Client: The target is a CYTH domain-containing protein from Alphaproteobacteria: MKTAKEEKPAEGSATRGARVEIERRFLVRDGAVPTRLPGEFIRQGYLVTKRFVTVRVRRVGERAFLTIKGKRRGGARPEFEYEIRPEEADTMLQDLCPHPLIEKKRVTVEHGGMLWHVDVYGGAHAGLVIAECELDSPDQVIELPDWVGIEITGDPRFRNSRLGRLT

The starting nanobody, numbered sequentially like the target, is: QVQLQESGGGLVQAGGSLRLSCAASGRIDSNYPLGWYRQAPGKERELVATILPSGITQYADSVRGRFTIARDNAKNTVYLQMNSLNPEDTAVYYCNARLIDIYSPDDLDYWGQGTQVTVSS

Modelled complex:
């Protein structure tokens, strides 16, 4: 907790706080989560996918976002996200993304006191189902659901930016 | 309609190998997950392996390390290389193509007729 630090330095230049996303990711066992469960539809594409910067457009239900992420340094990475008009996002996804889109339905499931995002992929990645659980700390012990399989945390083959780049 | 035809089954001794093939025909102008399932007598059909259009593979725990799935898009064919076979692998093996439309409540599955694999002691 950084409450004391945030209350003291008021005079300096604007500073982005470090943002640490700690999550674990797993393949979901075949057939373990019904694909017909209700969820939120996500369509996303990458305008730029370089090692040092990604630019992503994402539709999430009726909302849309433009996200720019920089290179990870010391457990943190700069992230800039802007809500944009859905119509403009649709045009960017249709016309400006050089690779097939990531299309998925996100189902939220509670297990062991934790919220899990189960992403059911469609389109070019149909058949892929990935579960994610966001942690409060890297040492947090979590109860794994029976429906997860192999852990893929950190596996570059399953990063959305890598999936959006078909060769 | 997608039509699937398996081949390569047969009788093999424990410790041996077989290679199954599944030729796909019909409307295969889109990318489908392809897979192999098996069903032993009196048991439910179970997943063996799947391969996504991207080439990502998934395996049942019971076959991991022994079986390898591969697809040849030029021939519209999926293969299952089965090594280190044991009698518990005895089953009818089915090829599957699954059309997934996440915007629809239903998936559409296509199945082959099956090929028998028998592993003797």
């Amino acid at each position: 907790m950084k409450t004391a630090k945030e209350e003291k330095p008021a005079e300096g230049s604007a500073t982005r706080g470090a943002r640490v996303e700690i999550e674990r990711r797993f393949l979901v066992r075949d057939g373990a989560v019904p694909t017909r469960l209700p969820g939120e539809f996500i369509r996303q594409g990458y305008l730029v996918t370089k090692r040092f910067v990604t630019v992503r457009v994402r539709r999430v239900g009726e909302r849309a976002f433009l996200t720019i992420k920089g290179k990870r340094r010391g457990g943190a990475r700069p992230e800039f996200e802007y809500e944009i008009r859905p119509e403009e996002a649709d045009t960017m996804l249709q016309d400006l993304c050089p690779h097939p889109l990531i299309e998925k339905k996100r189902v939220t499931v509670e297990h062991g006191g934790m919220l899990w995002h189960v992403d059911v992929y469609g389109g070019a990645h149909a058949g892929l189902v990935i579960a994610e659980c966001e942690l409060d700390s890297p040492d947090q012990v979590i109860e794994l659901p029976d429906w997860v399989g192999i852990e893929i945390t950190g596996d570059p083959r399953f990063r959305n930016s890598r999936l959006g780049r078909l060769t | 309609q997608v039509q699937l035809q398996e081949s390569g089954g047969g009788l093999v001794q424990a410790g041996g190998s077989l290679r199954l093939s599944c030729a796909a025909s019909g409307r295969i102008d889109s990318n489908y997950p392809l897979g192999w399932y098996r069903q032993a007598p009196g048991k439910e059909r179970e997943l063996v392996a799947t391969i996504l259009p991207s080439g990502i593979t998934q395996y049942a725990d019971s076959v991991r390390g022994r079986f390898t799935i591969a697809r040849d898009n030029a021939k519209n064919t999926v293969y299952l290389q089965m090594n280190s076979l044991n009698p518990e692998d005895t089953a009818v093996y089915y090829c599957n193509a699954r059309l997934i439309d996440i915007y629809s409540p239903d998936d559409l599955d296509y199945w082959g007729q099956g090929t028998q694999v028998t592993v003797s002691s």

Consultant: All structures and binding effects here are computational predictions, with no experimental measurements behind them.

Client: Take the starting nanobody as the template. Its I102, in CDR3, packs against target E103, K104, V120 and G122. What does I102V do?

Consultant: Predicted binding is much weaker, and no reliable pose emerges. Valine is just one carbon smaller, which suggests that this patch needs isoleucine's full reach.

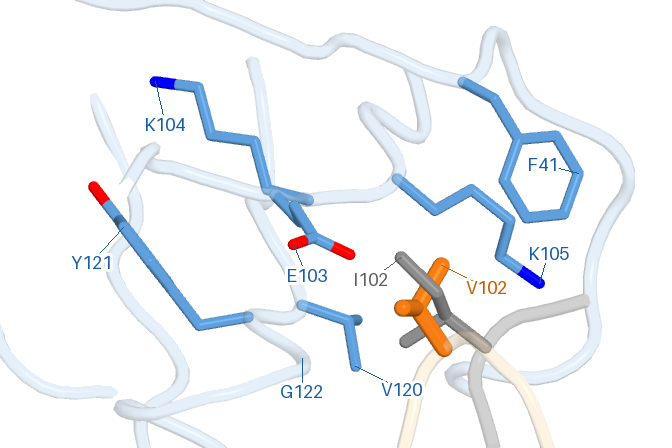
I102V beside target K104, V120 and G122, with the old side chain gray, the new one orange and target residues blue. These views use one predicted model apiece and draw its polar contacts as dashes; a bond that most other predictions lack is treated as absent in the text.

Client: What about a larger residue against that same patch, I102Y?

Consultant: It is far inferior by the score, again without a dependable pose. The broad ring and polar hydroxyl probably fit poorly where a compact aliphatic group sits.

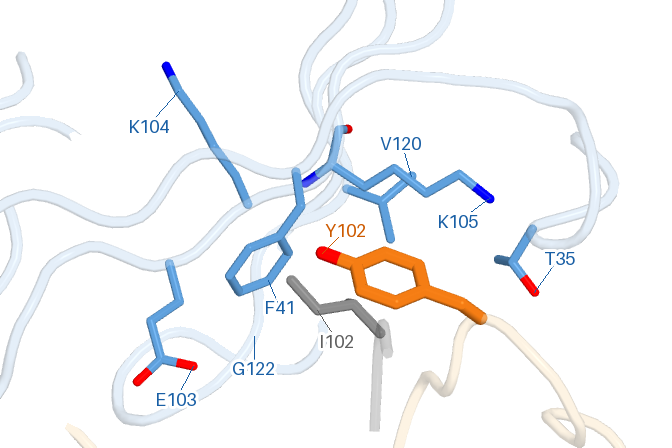
I102Y with target F41, E103, K104 and V120.

Client: In CDR2, L52 rests on target G127 and L128, and S54 grazes target H125. In CDR3, D107 hydrogen-bonds to target T35. How does L52F+S54V+D107S fare?

Consultant: The modelled interaction gets much weaker, and the binder has no convincing placement. Added bulk in CDR2 or a lost bond to T35 could be responsible, but the effects cannot be separated.

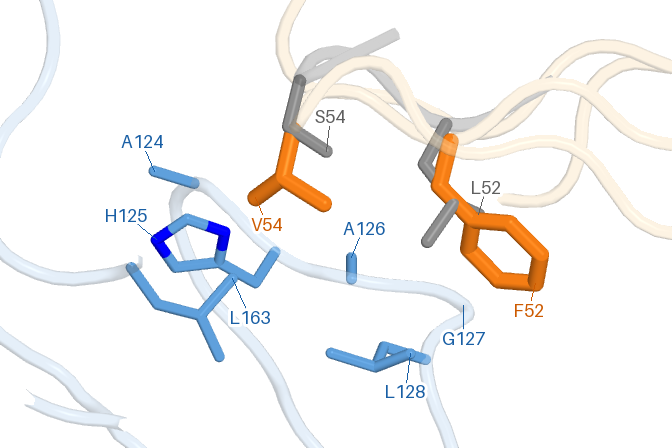
L52F+S54V overlaid on the template's pose, near target H125, G127 and L128.

Client: Q58 in CDR2 only brushes target L27 and V28. What happens with Q58L?

Consultant: Predicted binding is stronger, and this variant becomes the template. L58 packs against target L27 and F158, a hydrophobic pair that probably suits leucine better than a polar amide. The rest of the loop engages too: binder P53 meets target A124, while binder S54 forms a backbone-to-backbone hydrogen bond with A124 and another hydrogen bond with target H125.

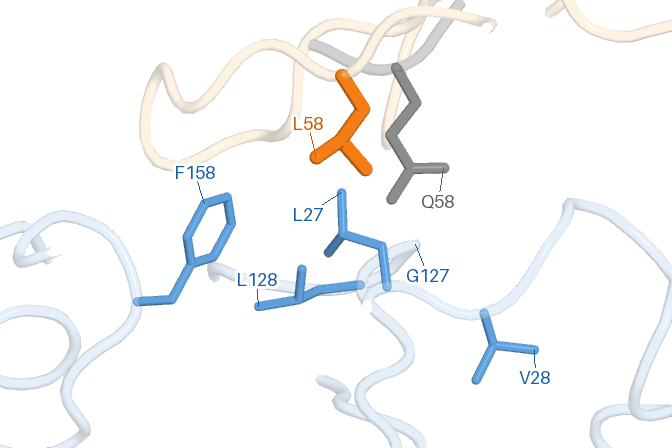
Q58L with target L27, V28 and F158.

Client: In CDR3, S104 and L108 have no lasting target contact, while P105 makes a backbone hydrogen bond to target R36. And S104A+P105G+L108I?

Consultant: It is superior by the score, so all three substitutions enter the template. G105 bonds backbone to backbone with target R36, and A104 and I108 still have no steady partner. The contacts do little to explain the gain. The loop may settle more comfortably, but no single substitution can be credited.

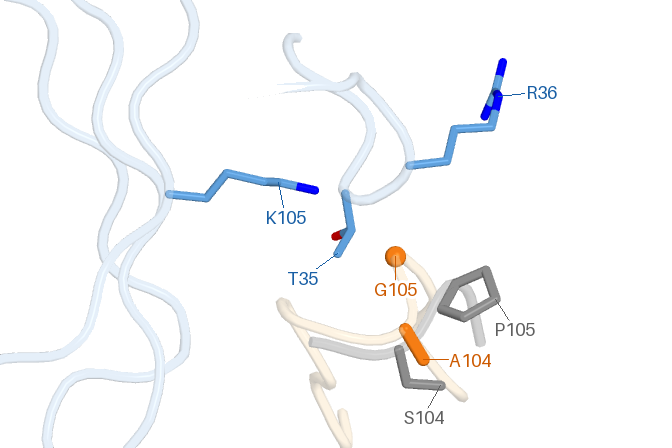
S104A+P105G near target T35, R36 and K105.

Client: I56 in CDR2 lies against target F158 and L166, G105 has that bond to target R36, and D107 bonds to target T35. What comes of I56L+G105D+D107E?

Consultant: Predicted binding is far weaker. The binder shifts, L56 and E107 have no stable contacts, and D105 forms a salt bridge with target K69. That ion pair apparently cannot make up for the lost packing and hydrogen bonds.

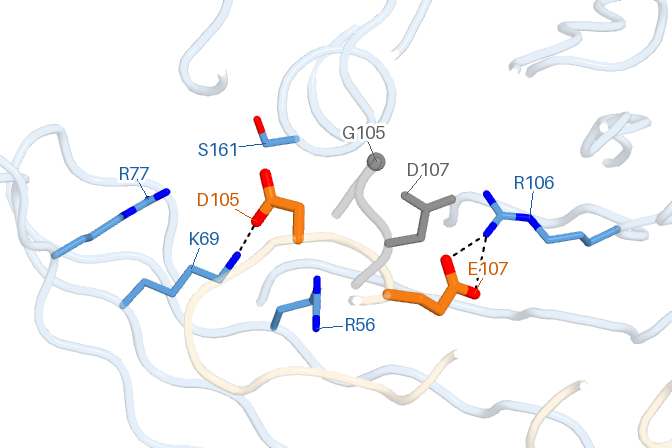
G105D+D107E with the template overlaid on the variant's pose, near target R56, K69 and R77.

Client: In CDR1, N31 skims target G123 and P33 packs against target A126. S54 holds target A124 and H125. How about N31G+P33K+S54D?

Consultant: This is far inferior by the score, with no trustworthy pose. Two charges arrive where small, neutral residues fit against the target loop, a plausible cost, although N31G may also contribute.

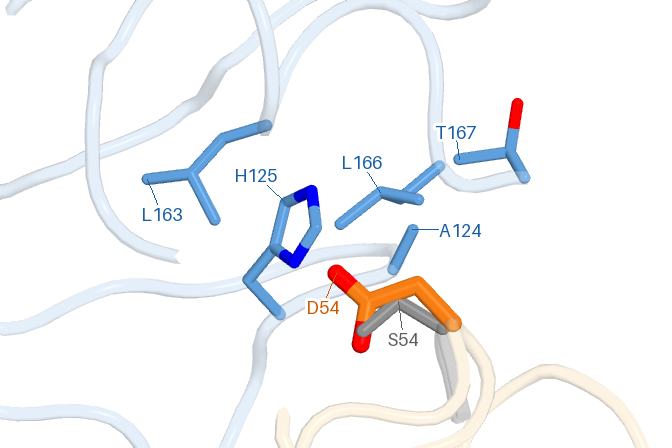
S54D overlaid on the template's pose, near target A124, H125 and L163.

Client: L52 contacts target G127 and L128, D101 in CDR3 lightly touches target T35, and D107 bonds to it. What does L52H+D101S+D107L give?

Consultant: The modelled interaction gets far weaker. H52 keeps the packing and adds a hydrogen bond to the backbone of target A126. S101 has no steady contact, L107 packs against target V33 and T35, and binder G105 gains a backbone bond to T35. However, binder S54 loses its backbone bond to target A124 and its packing on H125, and binder I100 leaves A126. The looser hold on this target loop may outweigh the additions.

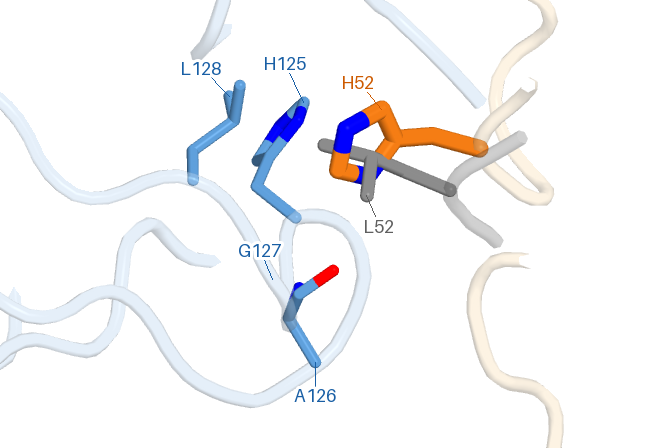
L52H with target A126, G127 and L128.

Client: I102 now packs against target K104, V120 and G122, with a backbone hydrogen bond to target K105. What about I102S?

Consultant: Predicted binding is much weaker, and no pose is well supported. Serine keeps the backbone atoms but removes most of the nonpolar surface, so side-chain packing is probably essential here.

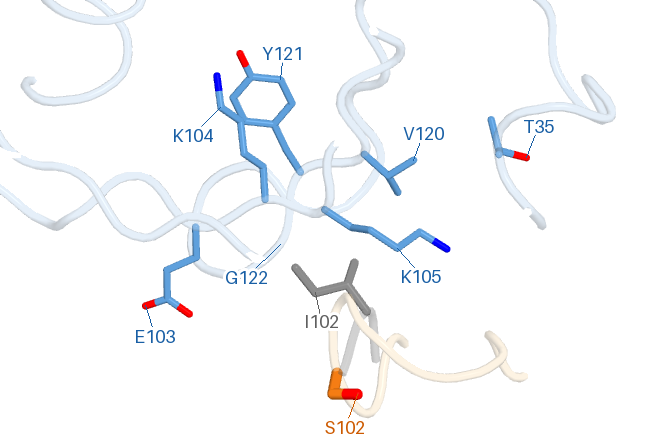
I102S with target K104, K105, V120 and G122.

Client: L34 in CDR1 has no steady target contact, L58 sits on target L27 and F158, and G105 bonds to target R36. How does L34M+L58Q+G105P compare?

Consultant: It is far inferior by the score. M34 finds no partner, Q58 keeps L27 but loses F158, and P105 scarcely reaches R36. Binder I102 gains target F41, but P53 and S54 lose their contacts with target A124, and S54 stops packing on H125. This largely undoes what Q58L brings on its own, so the reversal probably contributes, though the other substitutions may too.

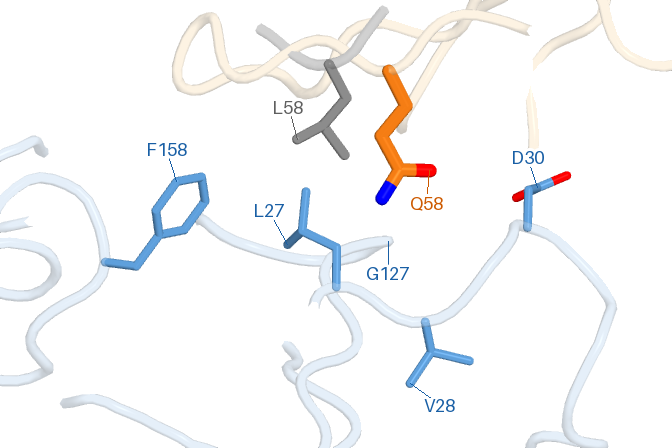
L58Q with target L27, V28 and F158.

Client: I100 in CDR3 packs against target A126. What is the effect of I100P?

Consultant: The modelled interaction gets much weaker, leaving no credible pose. Proline has less reach, lacks a backbone NH and restricts the chain, so it may both remove packing and distort the loop leading to binder I102.

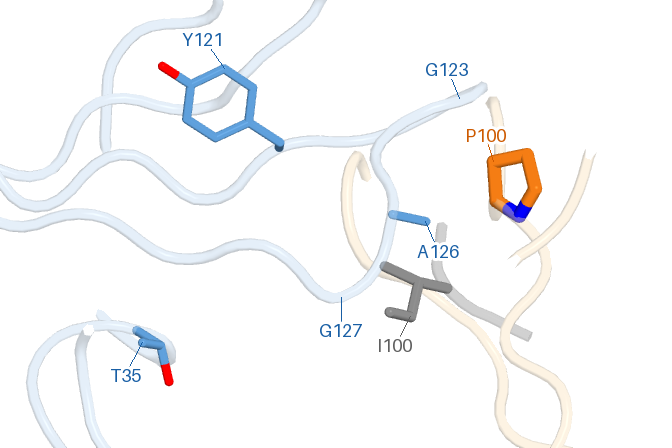
I100P with target Y121, G123 and A126.

Client: P53 in CDR2 rests against target A124. And P53E?

Consultant: Predicted binding is weaker. E53 makes only a glancing contact with A124. A flexible, charged side chain likely suits that small nonpolar residue less well than proline's compact ring.

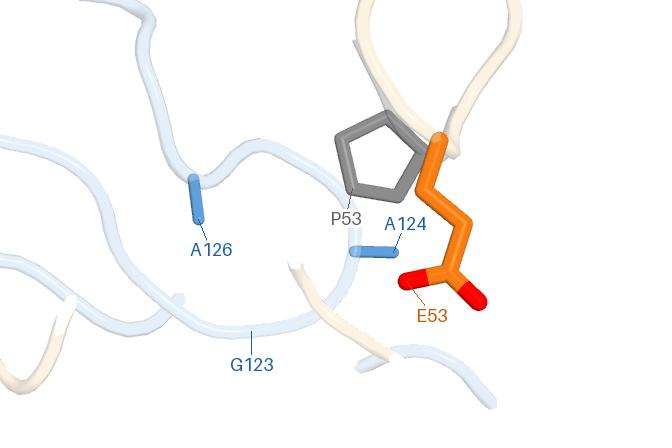
P53E with target G123, A124 and A126.

Client: P33 sits against target A126. How does P33H do?

Consultant: It is far inferior by the score, and the pose is unresolved. Histidine may be too large and polar for this spot, or CDR1 may rely on proline's rigidity. Either would fit the earlier variant containing P33K.

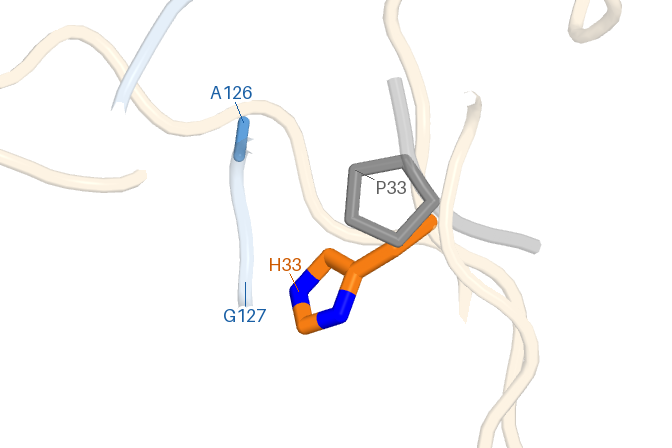
P33H with target A126 and G127.

Client: G105 makes its backbone bond with target R36. What does G105D do by itself?

Consultant: Predicted binding is much weaker, with no reliable placement. Aspartate is therefore unfavorable even without I56L and D107E. The contacts do not show why, but the positive charge of nearby target R36 is evidently not enough to make an acid welcome.

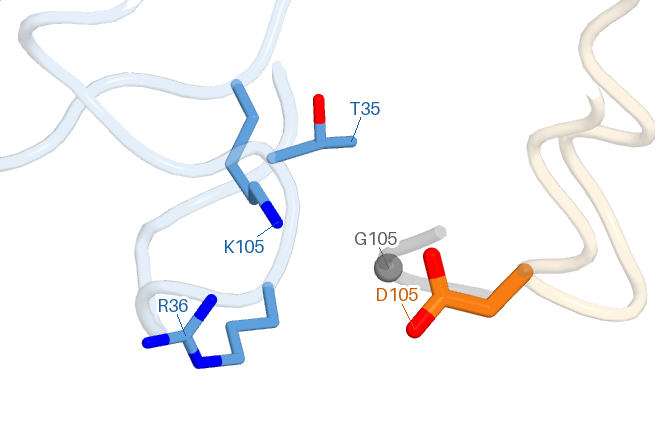
G105D overlaid on the template's pose, near target T35, R36 and K105.

Client: T57 in CDR2 grazes target R157, D106 in CDR3 grazes target T35, and G105 bonds to target R36. What about T57D+G105Q+D106T?

Consultant: Predicted binding is essentially unchanged, and the template stays. D57 gains a salt bridge and a backbone hydrogen bond with R157. Q105 packs against R36 in place of the backbone bond, and T106 still just brushes T35. Gains and losses may cancel. At least in this combination, binder position 105 can hold something larger than glycine.

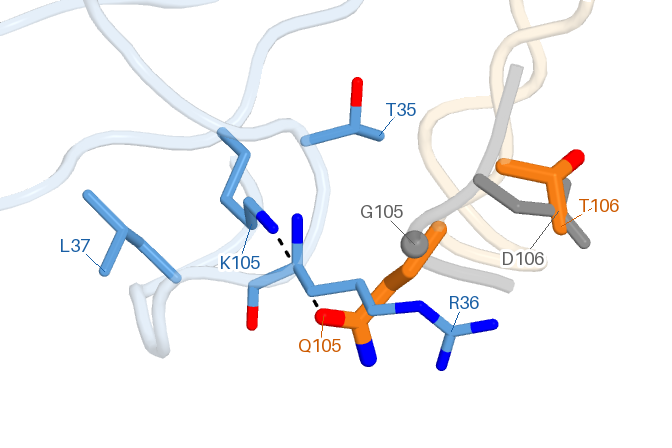
G105Q+D106T with target T35, R36 and K105.

Client: T57 and D101 lightly touch target R157 and T35, respectively. I102 packs on target K104, V120 and G122 and bonds to target K105. How does T57P+D101Y+I102F fare?

Consultant: The modelled interaction gets far weaker. P57 still grazes R157, and Y101 only skims target E103 and G123. F102 packs against target F41, E103, K104, Y121 and G122, with its backbone bond moved to E103.

The pose shifts, bringing binder P33, L52 and I56 against target A124, H125 and R157, respectively. Meanwhile, binder L47 loses target D30, L52 loses target G127, and S54 loses its backbone bond to target A124. The ring at 102 may displace the binder, consistent with I102Y, but it is not tested alone.

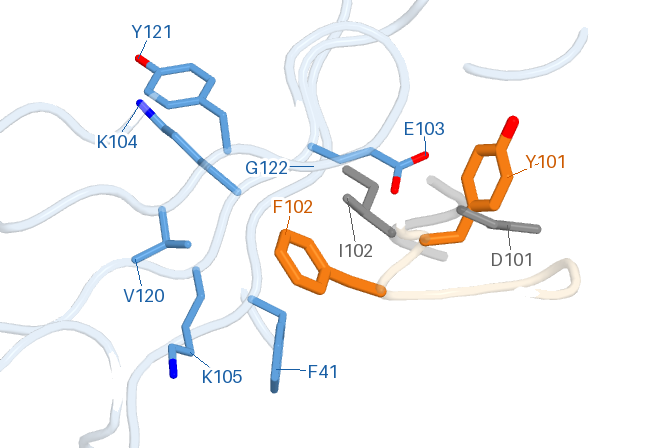
D101Y+I102F with the template overlaid on the variant's pose, near target F41, E103, K104 and Y121.

Client: L52 lies against target G127 and L128. What happens with L52I?

Consultant: Predicted binding is stronger, and this variant becomes the template. I52 packs against target H125, A126 and G127, giving up L128. Size and hydrophobicity are unchanged, so shape is the likely reason: branching closer to the backbone may follow this target loop better.

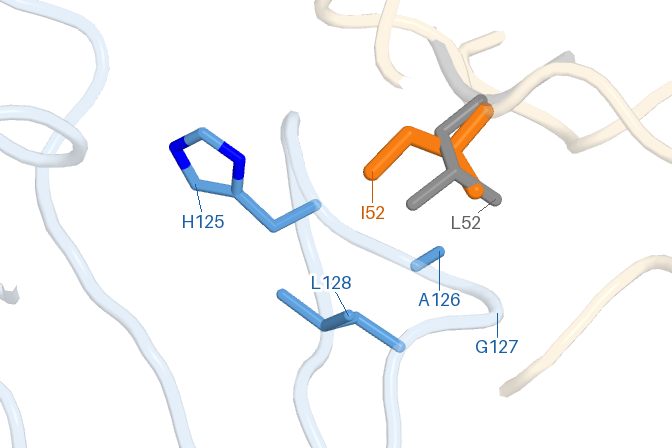
L52I with target H125, A126, G127 and L128.

Client: Which design is best overall?

Consultant: The one carrying L52I+Q58L+S104A+P105G+L108I. It is far superior to the starting nanobody by the score, and its interface is modelled with confidence.

Its sequence is: QVQLQESGGGLVQAGGSLRLSCAASGRIDSNYPLGWYRQAPGKERELVATIIPSGITLYADSVRGRFTIARDNAKNTVYLQMNSLNPEDTAVYYCNARLIDIYAGDDIDYWGQGTQVTVSS

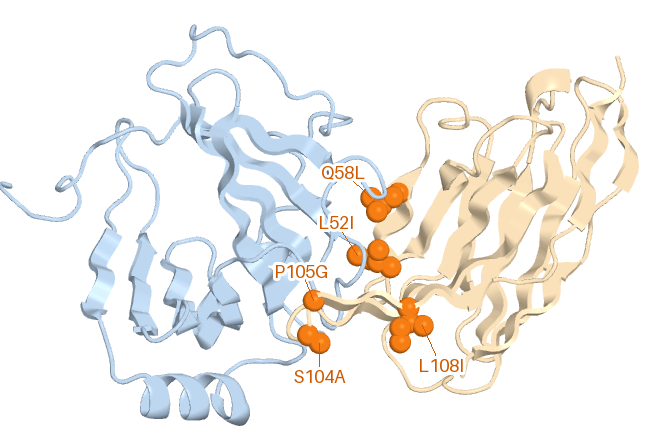
The final complex, with the target pale blue, the binder pale orange and side chains that differ from the start as orange spheres.

Client: What does this target want from a binder?

Consultant: The predictions favor closely fitted, mostly nonpolar side chains around the target loop from A124 to G127. Binder P33, I52, P53 and I100 supply the packing, while small, polar S54 supplies hydrogen bonds. Alongside, aliphatic I56 and L58 cover target F158 and L27.

In CDR3, they favor isoleucine at 102, against target K104, V120 and G122. Binder Y103 packs on target F41 and bonds to target E103, and binder D107 bonds to target T35. Target D30 is held by framework Y37 and L47 and a salt bridge from binder R98. Y103 and the D30 partners are never varied, so their importance is inferred from contacts alone.

The predictions argue against smaller or aromatic residues at binder position 102, proline at 100, histidine at 33, glutamate at 53 and aspartate at 105. They also discourage rings at 52, although that evidence comes only from combined substitutions. New salt bridges bring no net predicted gain in these variants, so the favored course is to refine hydrophobic fit while preserving the existing hydrogen bonds.